The target is a Hyphomicrobium protein containing an alkaline proteinase inhibitor/outer membrane lipoprotein Omp19 domain. The site lies mainly on strands and loops, where an acidic stretch, a hydrophobic patch and two arginines face an antibody Fv.

Target sequence: MTTSTITVRHIRPLVFAIVASSLFGATALHAEEPPFVGTWSLDPAQCTVGQENREAPLILAKDRYDQHESHCVFKSVQQVESDWNIAATCTTEGDELDYAFSLTVSGDTLTFTDSGGARDFLRCK

Starting Fv: VH: QVQLVQSGAEVKKPGASVKVSCKASGYTYTGQAIHWVRQAPGQGLEWMGYISRKSGYTKYNEKFKGKATMTSDTSASTAYMELSSLRSDDTAVYYCARKASVVLKGFFYWGQGTTVTVSS VL: DIVMTQSPSTLSASVGDRVTITCKASQSVYLLLAWYQQKPGKAPKLLISDASTLQSGVPSRFSGSGSGTEFTLTISSLQPDDFATYFCQQYGSDPETFGQGTKLEIK

Computed backbone of the complex, before any changes:
């Protein structure tokens, strides 16, 4: 246990009323969106199907996944070249579970890979 | 690697009950539902419903409501299906199964099946 | 309930043949259809999901096509290991339903 205390006796009523430089915090927040962000479907005809239906498109944000009754929040997102390795907590079929997968985008094709295999989705316009 | 191991064959008389178990092993993530599928002799497959192993939430094919009761024991990684008021037409192989993943919705993982025979 | 009707019910073929099995849904299931292979005394084995996506570890001679109400499983060159019963399954609507099966026999 070591405590260093420095007491400054001269309290200046001169208060720095202006602390404006802390408002620059937003400049680094939006690195370019990951290429997987968007709406993706197995078939272009499914792109406009509402999320209440099982055939609804896959909706990917930088930090989440939504498709019908499956909802995931990303705990980590790691880029390795063109691969995006994601660990998420998901709610599906009434339960919460941990789920890991990889996303790869090439043009208008998203390849979604997990322990069960891989499948391609097409970008919705 | 994921395995679904089911309890052994059962021979029952009409009116009895049977409880089939399905133990998941070799894979650590929980929460994937266990589905039950039956196959009568020489017949196709019928989806019976599922149970969410952690929450215990169930969804039944209407045909099997009142006949089947699905439960789970999370601490034992085991799902159960009880069939009540057995009749001869309940004779079938009963499978537990799990979907491949959140995204891949086919049944990739199957138990070995439990034969239930109902005879006088 | 969505009725899945397979044709033919039985198919006789020789090693090396190209065979086609058809599955028809009573209502659109879009692409939410799987194909399974089953051998006597064993559980079904998943071949294809979402109408055309080949499951990892399944030989490339298997392929699936179709959407909506009509779907096809094709085996481009039959091998001895392919003689089995094949089932389609829809998961687009509750309850999930299977076709009645197609038995593929050696000629």
């Amino acid at each position: 246990m070591t405590t260093s205390t420095i007491t400054v006796r001269h309290i200046r009523p001169l208060v720095f009323a202006i602390v404006a430089s802390s408002l620059f915090g937003a400049t680094a927040l939006h690195a370019e969106e990951p290429p997987f962000v968007g709406t993706w479907s197995l078939d272009p005809a499914q792109c406009t199907v509402g999320q209440e239906n099982r055939e609804a498109p896959l909706i990917l944000a930088k930090d989440r996944y939504d498709q019908h009754e499956s909802h995931c929040v990303f705990k980590s997102v790691q880029q390795v070249e063109s691969d995006w390795n994601i660990a998420a907590t998901c709610t599906t079929e009434g339960d919460e579970l941990d789920y890991a997968f990889s996303l790869t985008v090439s043009g208008d094709t998203l390849t979604f890979t997990d322990s069960g295999g891989a499948r391609d989705f097409l970008r919705c316009k | 690697q994921v395995q679904l191991v089911q309890s052994g064959a059962e021979v029952k008389k009409p009116g009895a009950s049977v409880k089939v178990s399905c133990k998941a092993s070799g894979y650590t993530y929980t929460g994937q539902a266990i589905h039950w599928v039956r196959q009568a002799p020489g017949q196709g497959l019928e989806w019976m419903g599922y149970i969410s192993r952690k929450s215990g939430y169930t969804k039944y094919n209407e045909k099997f409501k009142g006949k089947a009761t699905m439960t789970s024991d999370t601490s034992a990684s085991t799902a159960y299906m009880e069939l009540s008021s057995l009749r001869s037409d309940d004779t079938a192989v009963y499978y537990c199964a799990r979907k491949a993943s959140v995204v891949l919705k086919g049944f990739f993982y199957w138990g070995q099946g439990t034969t239930v025979t109902v005879s006088s | 309930d969505i009725v899945m009707t397979q044709s033919p019910s039985t198919l006789s073929a020789s090693v090396g043949d190209r065979v086609t099995i058809t599955c028809k849904a009573s209502q659109s299931v879009y692409l939410l259809l799987a194909w399974y292979q089953q051998k006597p005394g064993k559980a079904p084995k998943l071949l294809i999901s979402d109408a055309s996506t080949l499951q990892s570890g399944v030989p490339s001679r298997f392929s699936g096509s179709g959407s909506g109400t009509e779907f096809t499983l094709t085996i481009s060159s039959l091998q001895p290991d392919d003689f089995a019963t094949y089932f389609c399954q829809q998961y687009g609507s509750d309850p999930e339903t299977f076709g009645q099966g197609t038995k593929l026999e050696i000629k």

Nothing here is measured: all structures and effects on binding are computed predictions. Numbering is sequential along each chain. Binder residues are marked VH or VL, and unmarked residues belong to the target. Each variant is built on the incumbent, the best design so far, and compared with it.

## Variant 1

VH Ser52Ala/Ser55Lys/Gly106Trp alters CDR-H2 and CDR-H3. Initially, VH Ser52 hydrogen-bonds to the Glu93 backbone and rests against Asp95, VH Ser55 hydrogen-bonds to Gly94 and Asp95, and VH Gly106 has no stable contact. The predicted effect on binding is favorable, and all three replacements are carried forward.

VH Ala52 sits against Gly94 and Asp95, VH Lys55 keeps only the backbone hydrogen bond to Asp95, and VH Trp106 grazes Arg119. VH Val102 also gains contact with Thr92 and Leu97. Closer packing and positive charge near the acidic stretch may help, but no single replacement can be credited.

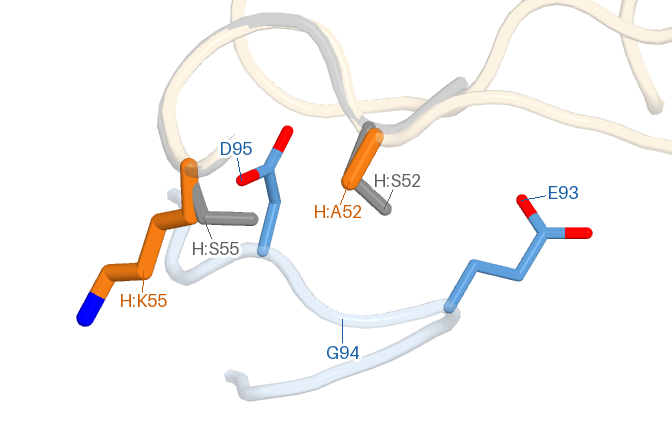
VH Ser52Ala/Ser55Lys beside Glu93, Gly94 and Asp95, with old side chains gray, new ones orange and target residues blue. These views use one predicted model apiece and draw its polar contacts as dashes; only those that persist from model to model count as bonds in the text.

## Variant 2

VH Tyr50Phe removes the hydroxyl from a CDR-H2 ring lying against Glu93. Predicted binding is about level with the incumbent, which stays. Phenylalanine keeps the contact, suggesting that the hydroxyl adds little.

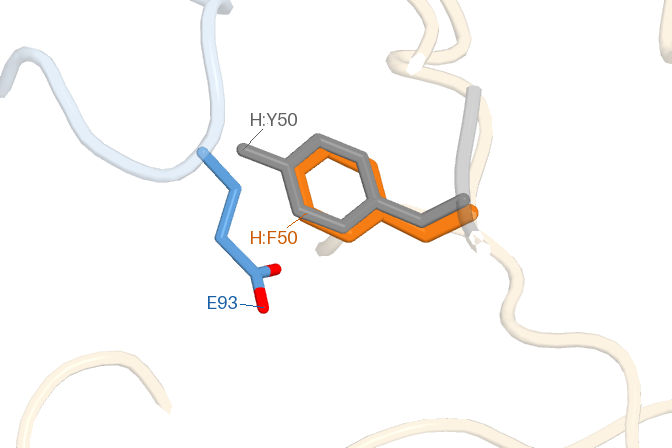
VH Tyr50Phe beside target Glu93.

## Variant 3

VH Lys55Asn replaces the CDR-H2 lysine whose backbone hydrogen-bonds to Asp95. The computed consequence is weakened binding, so lysine stays.

Asparagine keeps that bond and adds one to the Gly94 backbone, as serine had. Positive charge near this acidic stretch is probably worth more than the extra hydrogen bond.

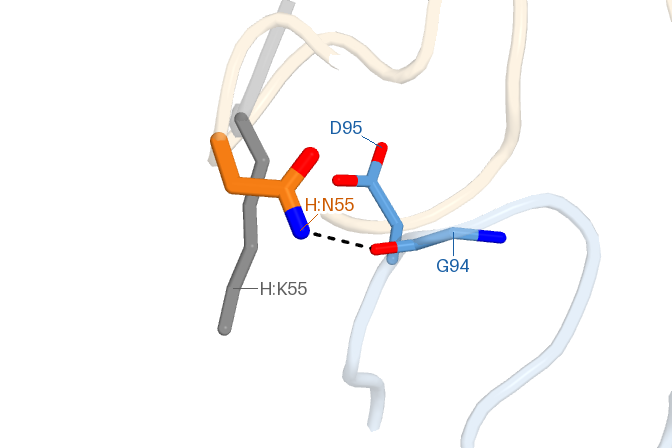
VH Lys55Asn with target Gly94 and Asp95.

## Variant 4

VH Lys54Tyr/Leu104Tyr is combined with VL Tyr30Ser. Beforehand, VH Lys54 contacts Asp95, VH Leu104 covers Asp114, Gly116, Gly117 and Arg119, and VL Tyr30 meets Ala45, Gln46 and Glu55. When these replacements are introduced, modelled binding holds roughly steady, and none is retained.

VH Tyr54 preserves the Asp95 contacts, VH Tyr104 adds hydrogen bonds to the backbones of Phe112, Gly117 and Arg119, and VL Ser30 reaches only Glu55. Gains and losses may cancel, or each may be small.

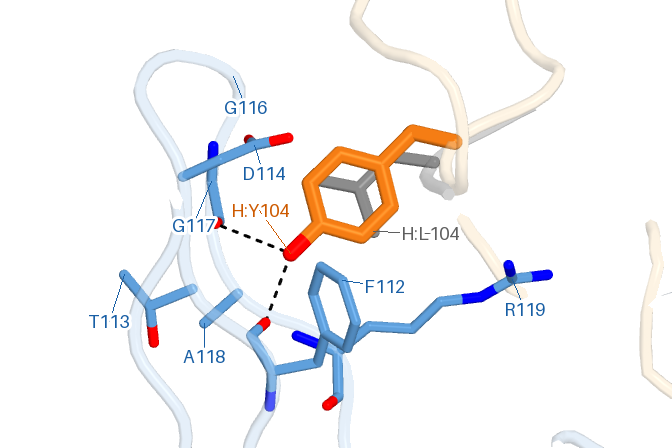
VH Leu104Tyr among target Phe112, Asp114, Gly116, Gly117 and Arg119.

## Variant 5

VH Val103Tyr accompanies VL Asp50Thr/Asp94Tyr. The CDR-H3 valine nestles among Tyr65, Tyr99 and Phe112, while VL Asp50 and VL Asp94 form salt bridges with Arg119 and Arg54, respectively. The replacements are predicted to make the Fv bind far worse and are discarded.

No reliable bound arrangement emerges, so new contacts cannot be described. Crowding of the aromatic patch and removal of the negative charges are both plausible causes.

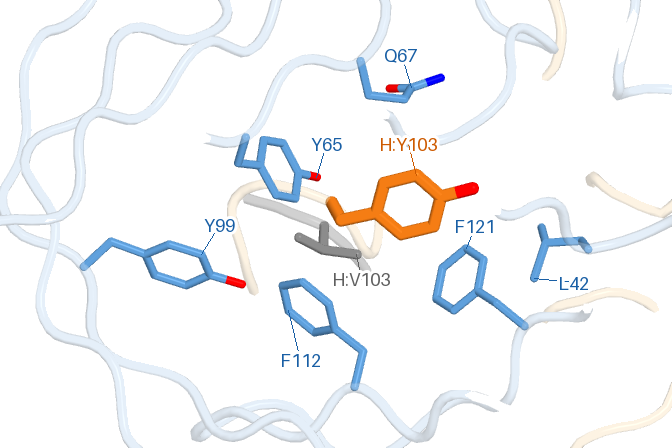
VH Val103Tyr with target Tyr65, Tyr99, Phe112 and Phe121.

## Variant 6

VH Ala52Leu enlarges the CDR-H2 side chain facing Gly94 and Asp95. Its expected effect on binding is strongly unfavorable, and alanine remains.

Leucine only brushes Thr92 and Asp95, while VH Ala33, VH His35 and VH Tyr50 all lose contact with Glu93. The extra bulk probably pushes this target turn out of its seat.

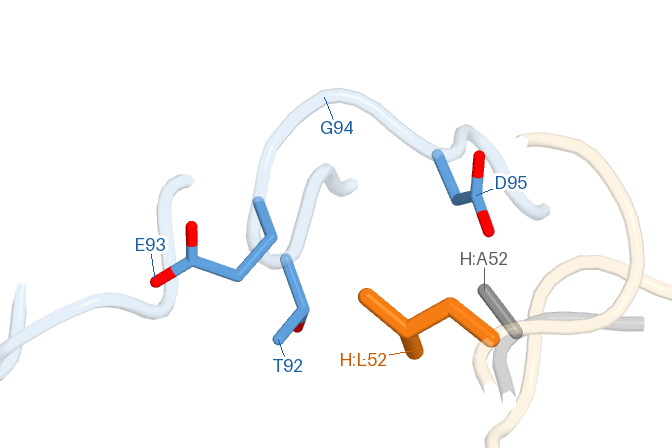
VH Ala52Leu beside target Thr92 through Asp95.

## Variant 7

VH Val102Ala is paired with VL Leu32Pro/Tyr91Gln. In the incumbent, VH Val102 touches Thr92, Leu97 and Tyr99, VL Leu32 touches Leu42 and Glu55, and the VL Tyr91 backbone hydrogen-bonds to Arg54. Predicted binding is sharply down against the incumbent, and the set is dropped.

VH Ala102 retains only Thr92, and both new VL residues make marginal contact. VH Val103 also loses Tyr99. Reduced hydrophobic packing is a likely cause, though the individual contributions are unresolved.

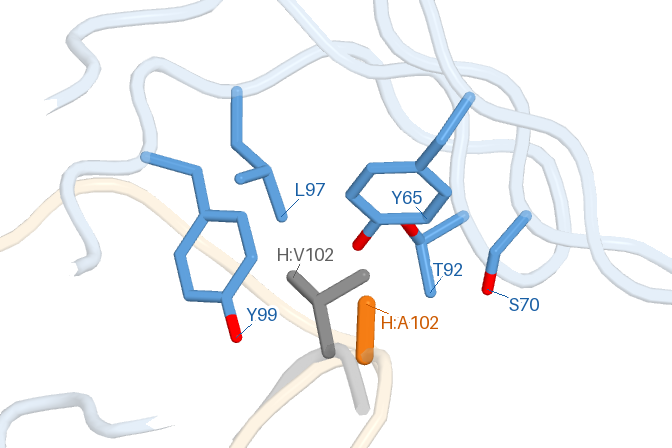
VH Val102Ala with target Thr92, Leu97 and Tyr99.

## Variant 8

VH Gln32Leu changes a CDR-H1 residue that only skims Glu93 and Leu97. The predicted consequence is greatly strengthened binding, and this variant becomes the incumbent.

Leucine settles against Leu97. Exchanging a loosely engaged polar amide for a hydrocarbon side chain probably buries this hydrophobic surface more effectively.

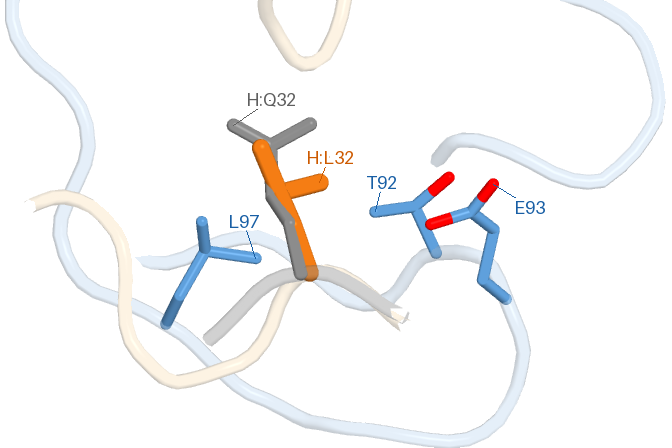
VH Gln32Leu near target Thr92, Glu93 and Leu97.

## Variant 9

VL Asp94Lys reverses the charge of a CDR-L3 residue salt-bridged to Arg54. When it enters the incumbent, computed binding declines steeply, so aspartate is kept.

Lysine still lies against Arg54 but pairs with Glu69, and VH Lys99 gains a salt bridge to Glu93. These pairs apparently cannot offset exchanging an attraction to Arg54 for a like charge.

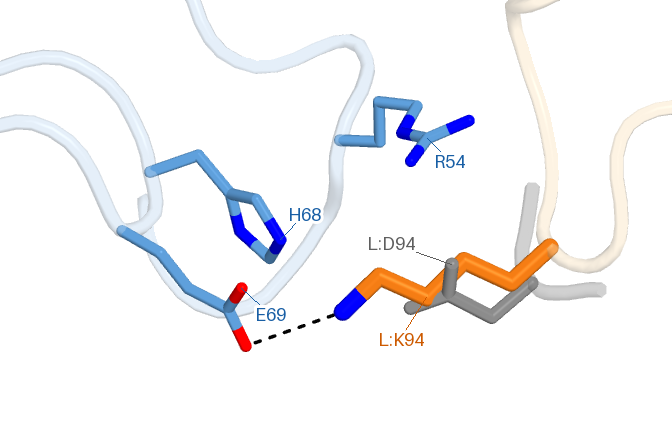
VL Asp94Lys with target Arg54, His68 and Glu69.

## Variant 10

VH Ala52Gly joins VL Gly92Asn/Glu96Ser. VH Ala52 rests on Gly94 and Asp95, VL Gly92 grazes Arg54 and Glu55, and VL Glu96 forms a salt bridge with Arg54. The resulting Fv is expected to bind far worse, and the incumbent stands.

VH Gly52 and VL Asn92 make only glancing contacts, and VL Ser96 makes no persistent one. The lost salt bridge and the missing methyl group could each contribute, but their effects are not separated.

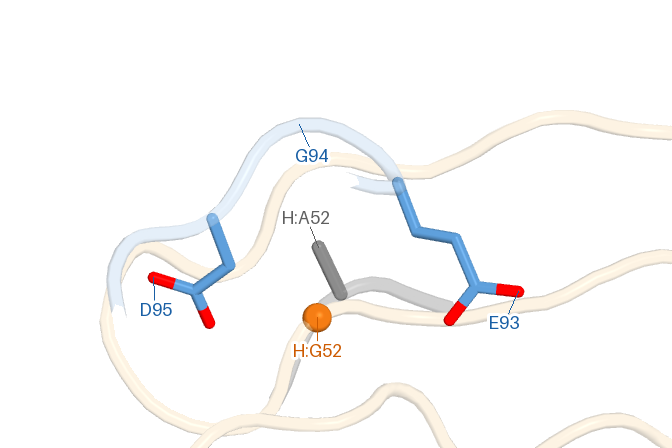
VH Ala52Gly beside target Glu93, Gly94 and Asp95.

## Variant 11

VH Lys105Pro replaces a CDR-H3 lysine that hydrogen-bonds to Gln67 and Ser70. The modelled effect on binding is favorable, and proline joins the incumbent.

Proline gives up those bonds and leans against Arg119, while VH Val102 loses Thr92. The new packing, perhaps aided by a stiffer loop, seems to outweigh the losses.

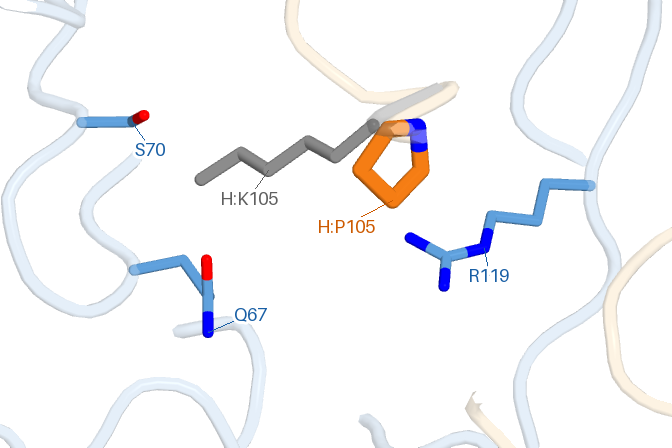
VH Lys105Pro with target Gln67, Ser70 and Arg119.

## Variant 12

VL Gly92Glu adds an acid where CDR-L3 lightly touches Arg54 and Glu55. Predicted binding is essentially flat relative to the incumbent, so glycine stays.

Glutamate lies near the like-charged Glu55. Neighboring residues lose some packing, but VL Tyr30 gains a hydrogen bond to Glu55 and VL Tyr91 one to Arg54, possibly balancing the repulsion.

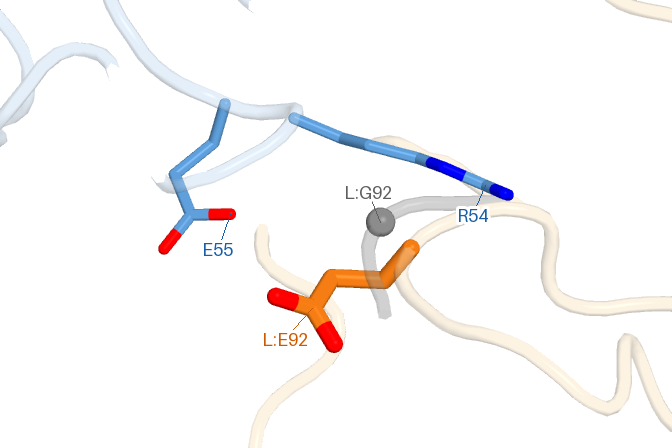
VL Gly92Glu near target Arg54 and Glu55.

## Variant 13

VH Arg53Lys exchanges a CDR-H2 residue whose backbone hydrogen-bonds to Asp95. The computed consequence is largely preserved binding, and arginine remains. Both the backbone bond and the positive charge survive, which probably explains the tolerance.

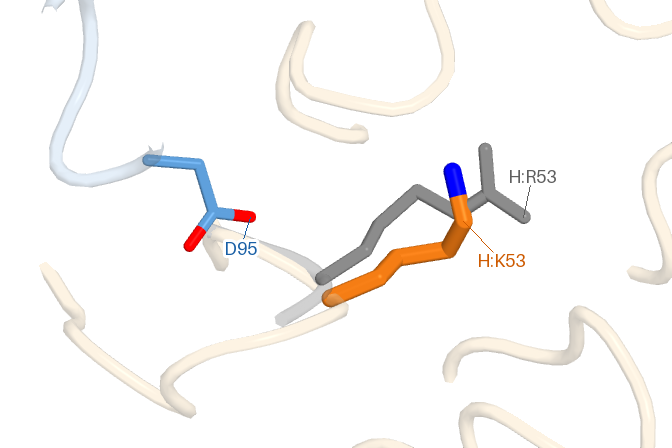
VH Arg53Lys beside target Asp95.

## Variant 14

VH Tyr29Lys/Pro105Gln comes with VL Tyr30Arg. VH Tyr29 lies on Leu97 and Tyr99 and hydrogen-bonds to Ser115, VH Pro105 contacts Arg119, and VL Tyr30 meets Ala45, Gln46 and Glu55. With these replacements introduced, predicted binding declines, and none is kept.

VH Lys29 disengages and VH Gln105 scarcely reaches Gln67 and Arg119, although VL Arg30 forms a salt bridge with Glu55. The lost contacts plausibly outweigh the new charge pair.

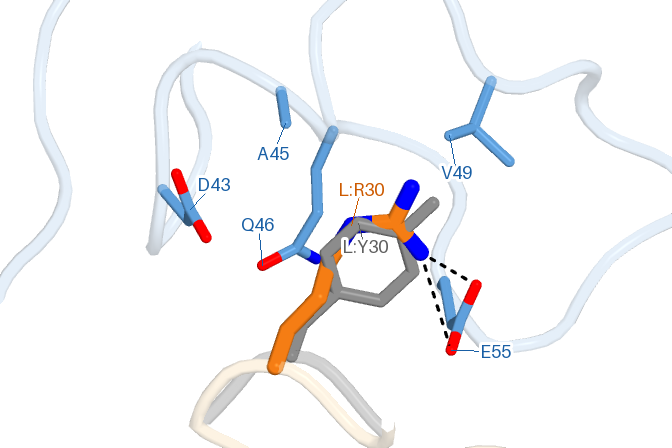
VL Tyr30Arg with target Ala45, Gln46 and Glu55.

## Variant 15

VH Tyr50Asn removes the CDR-H2 ring resting against Glu93. The Fv is predicted to bind about as well as before, and the incumbent is unchanged.

Asparagine makes no lasting target contact. Together with the phenylalanine result, this suggests that the ring's contact contributes little.

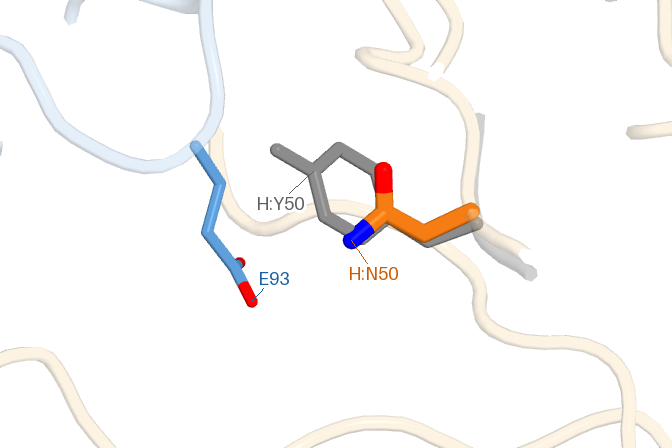
VH Tyr50Asn near target Glu93.

## Final design and target preferences

The best design carries VH Gln32Leu/Ser52Ala/Ser55Lys/Lys105Pro/Gly106Trp with VL unchanged. It is predicted to bind far better than the start, and its interface is modelled with confidence.

Final Fv: VH: QVQLVQSGAEVKKPGASVKVSCKASGYTYTGLAIHWVRQAPGQGLEWMGYIARKKGYTKYNEKFKGKATMTSDTSASTAYMELSSLRSDDTAVYYCARKASVVLPWFFYWGQGTTVTVSS VL: DIVMTQSPSTLSASVGDRVTITCKASQSVYLLLAWYQQKPGKAPKLLISDASTLQSGVPSRFSGSGSGTEFTLTISSLQPDDFATYFCQQYGSDPETFGQGTKLEIK

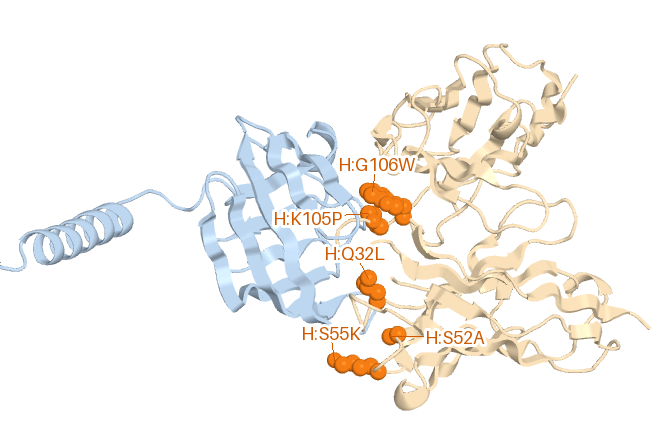
The final complex, with the target pale blue, the binder pale orange and side chains that differ from the start as orange spheres.

The predictions favor nonpolar coverage of the hydrophobic patch, most clearly VH Leu32 against Leu97. VH Tyr29, VH Val102 and VH Val103 extend that coverage across Tyr99, Tyr65 and Phe112, although they are tested only in combinations. At the Glu93 to Asp95 turn, the preference is for a small side chain, alanine, at VH 52 and for lysine over asparagine at VH 55, alongside backbone hydrogen bonds from CDR-H2.

The target's arginines are best matched by acids, with VL Asp94 and VL Glu96 at Arg54 and VL Asp50 at Arg119, though only VL Asp94 is tested alone. Proline is favored at VH 105, against Arg119. VH 50, VH 53 and VL 92 tolerate the single replacements tried.

The predictions argue against bulk at VH 52, positive charge at VL 94 and, less directly, resizing the CDR-H3 valines. They also suggest that an added hydrogen bond or salt bridge need not repay the loss of close packing or a well-placed charge.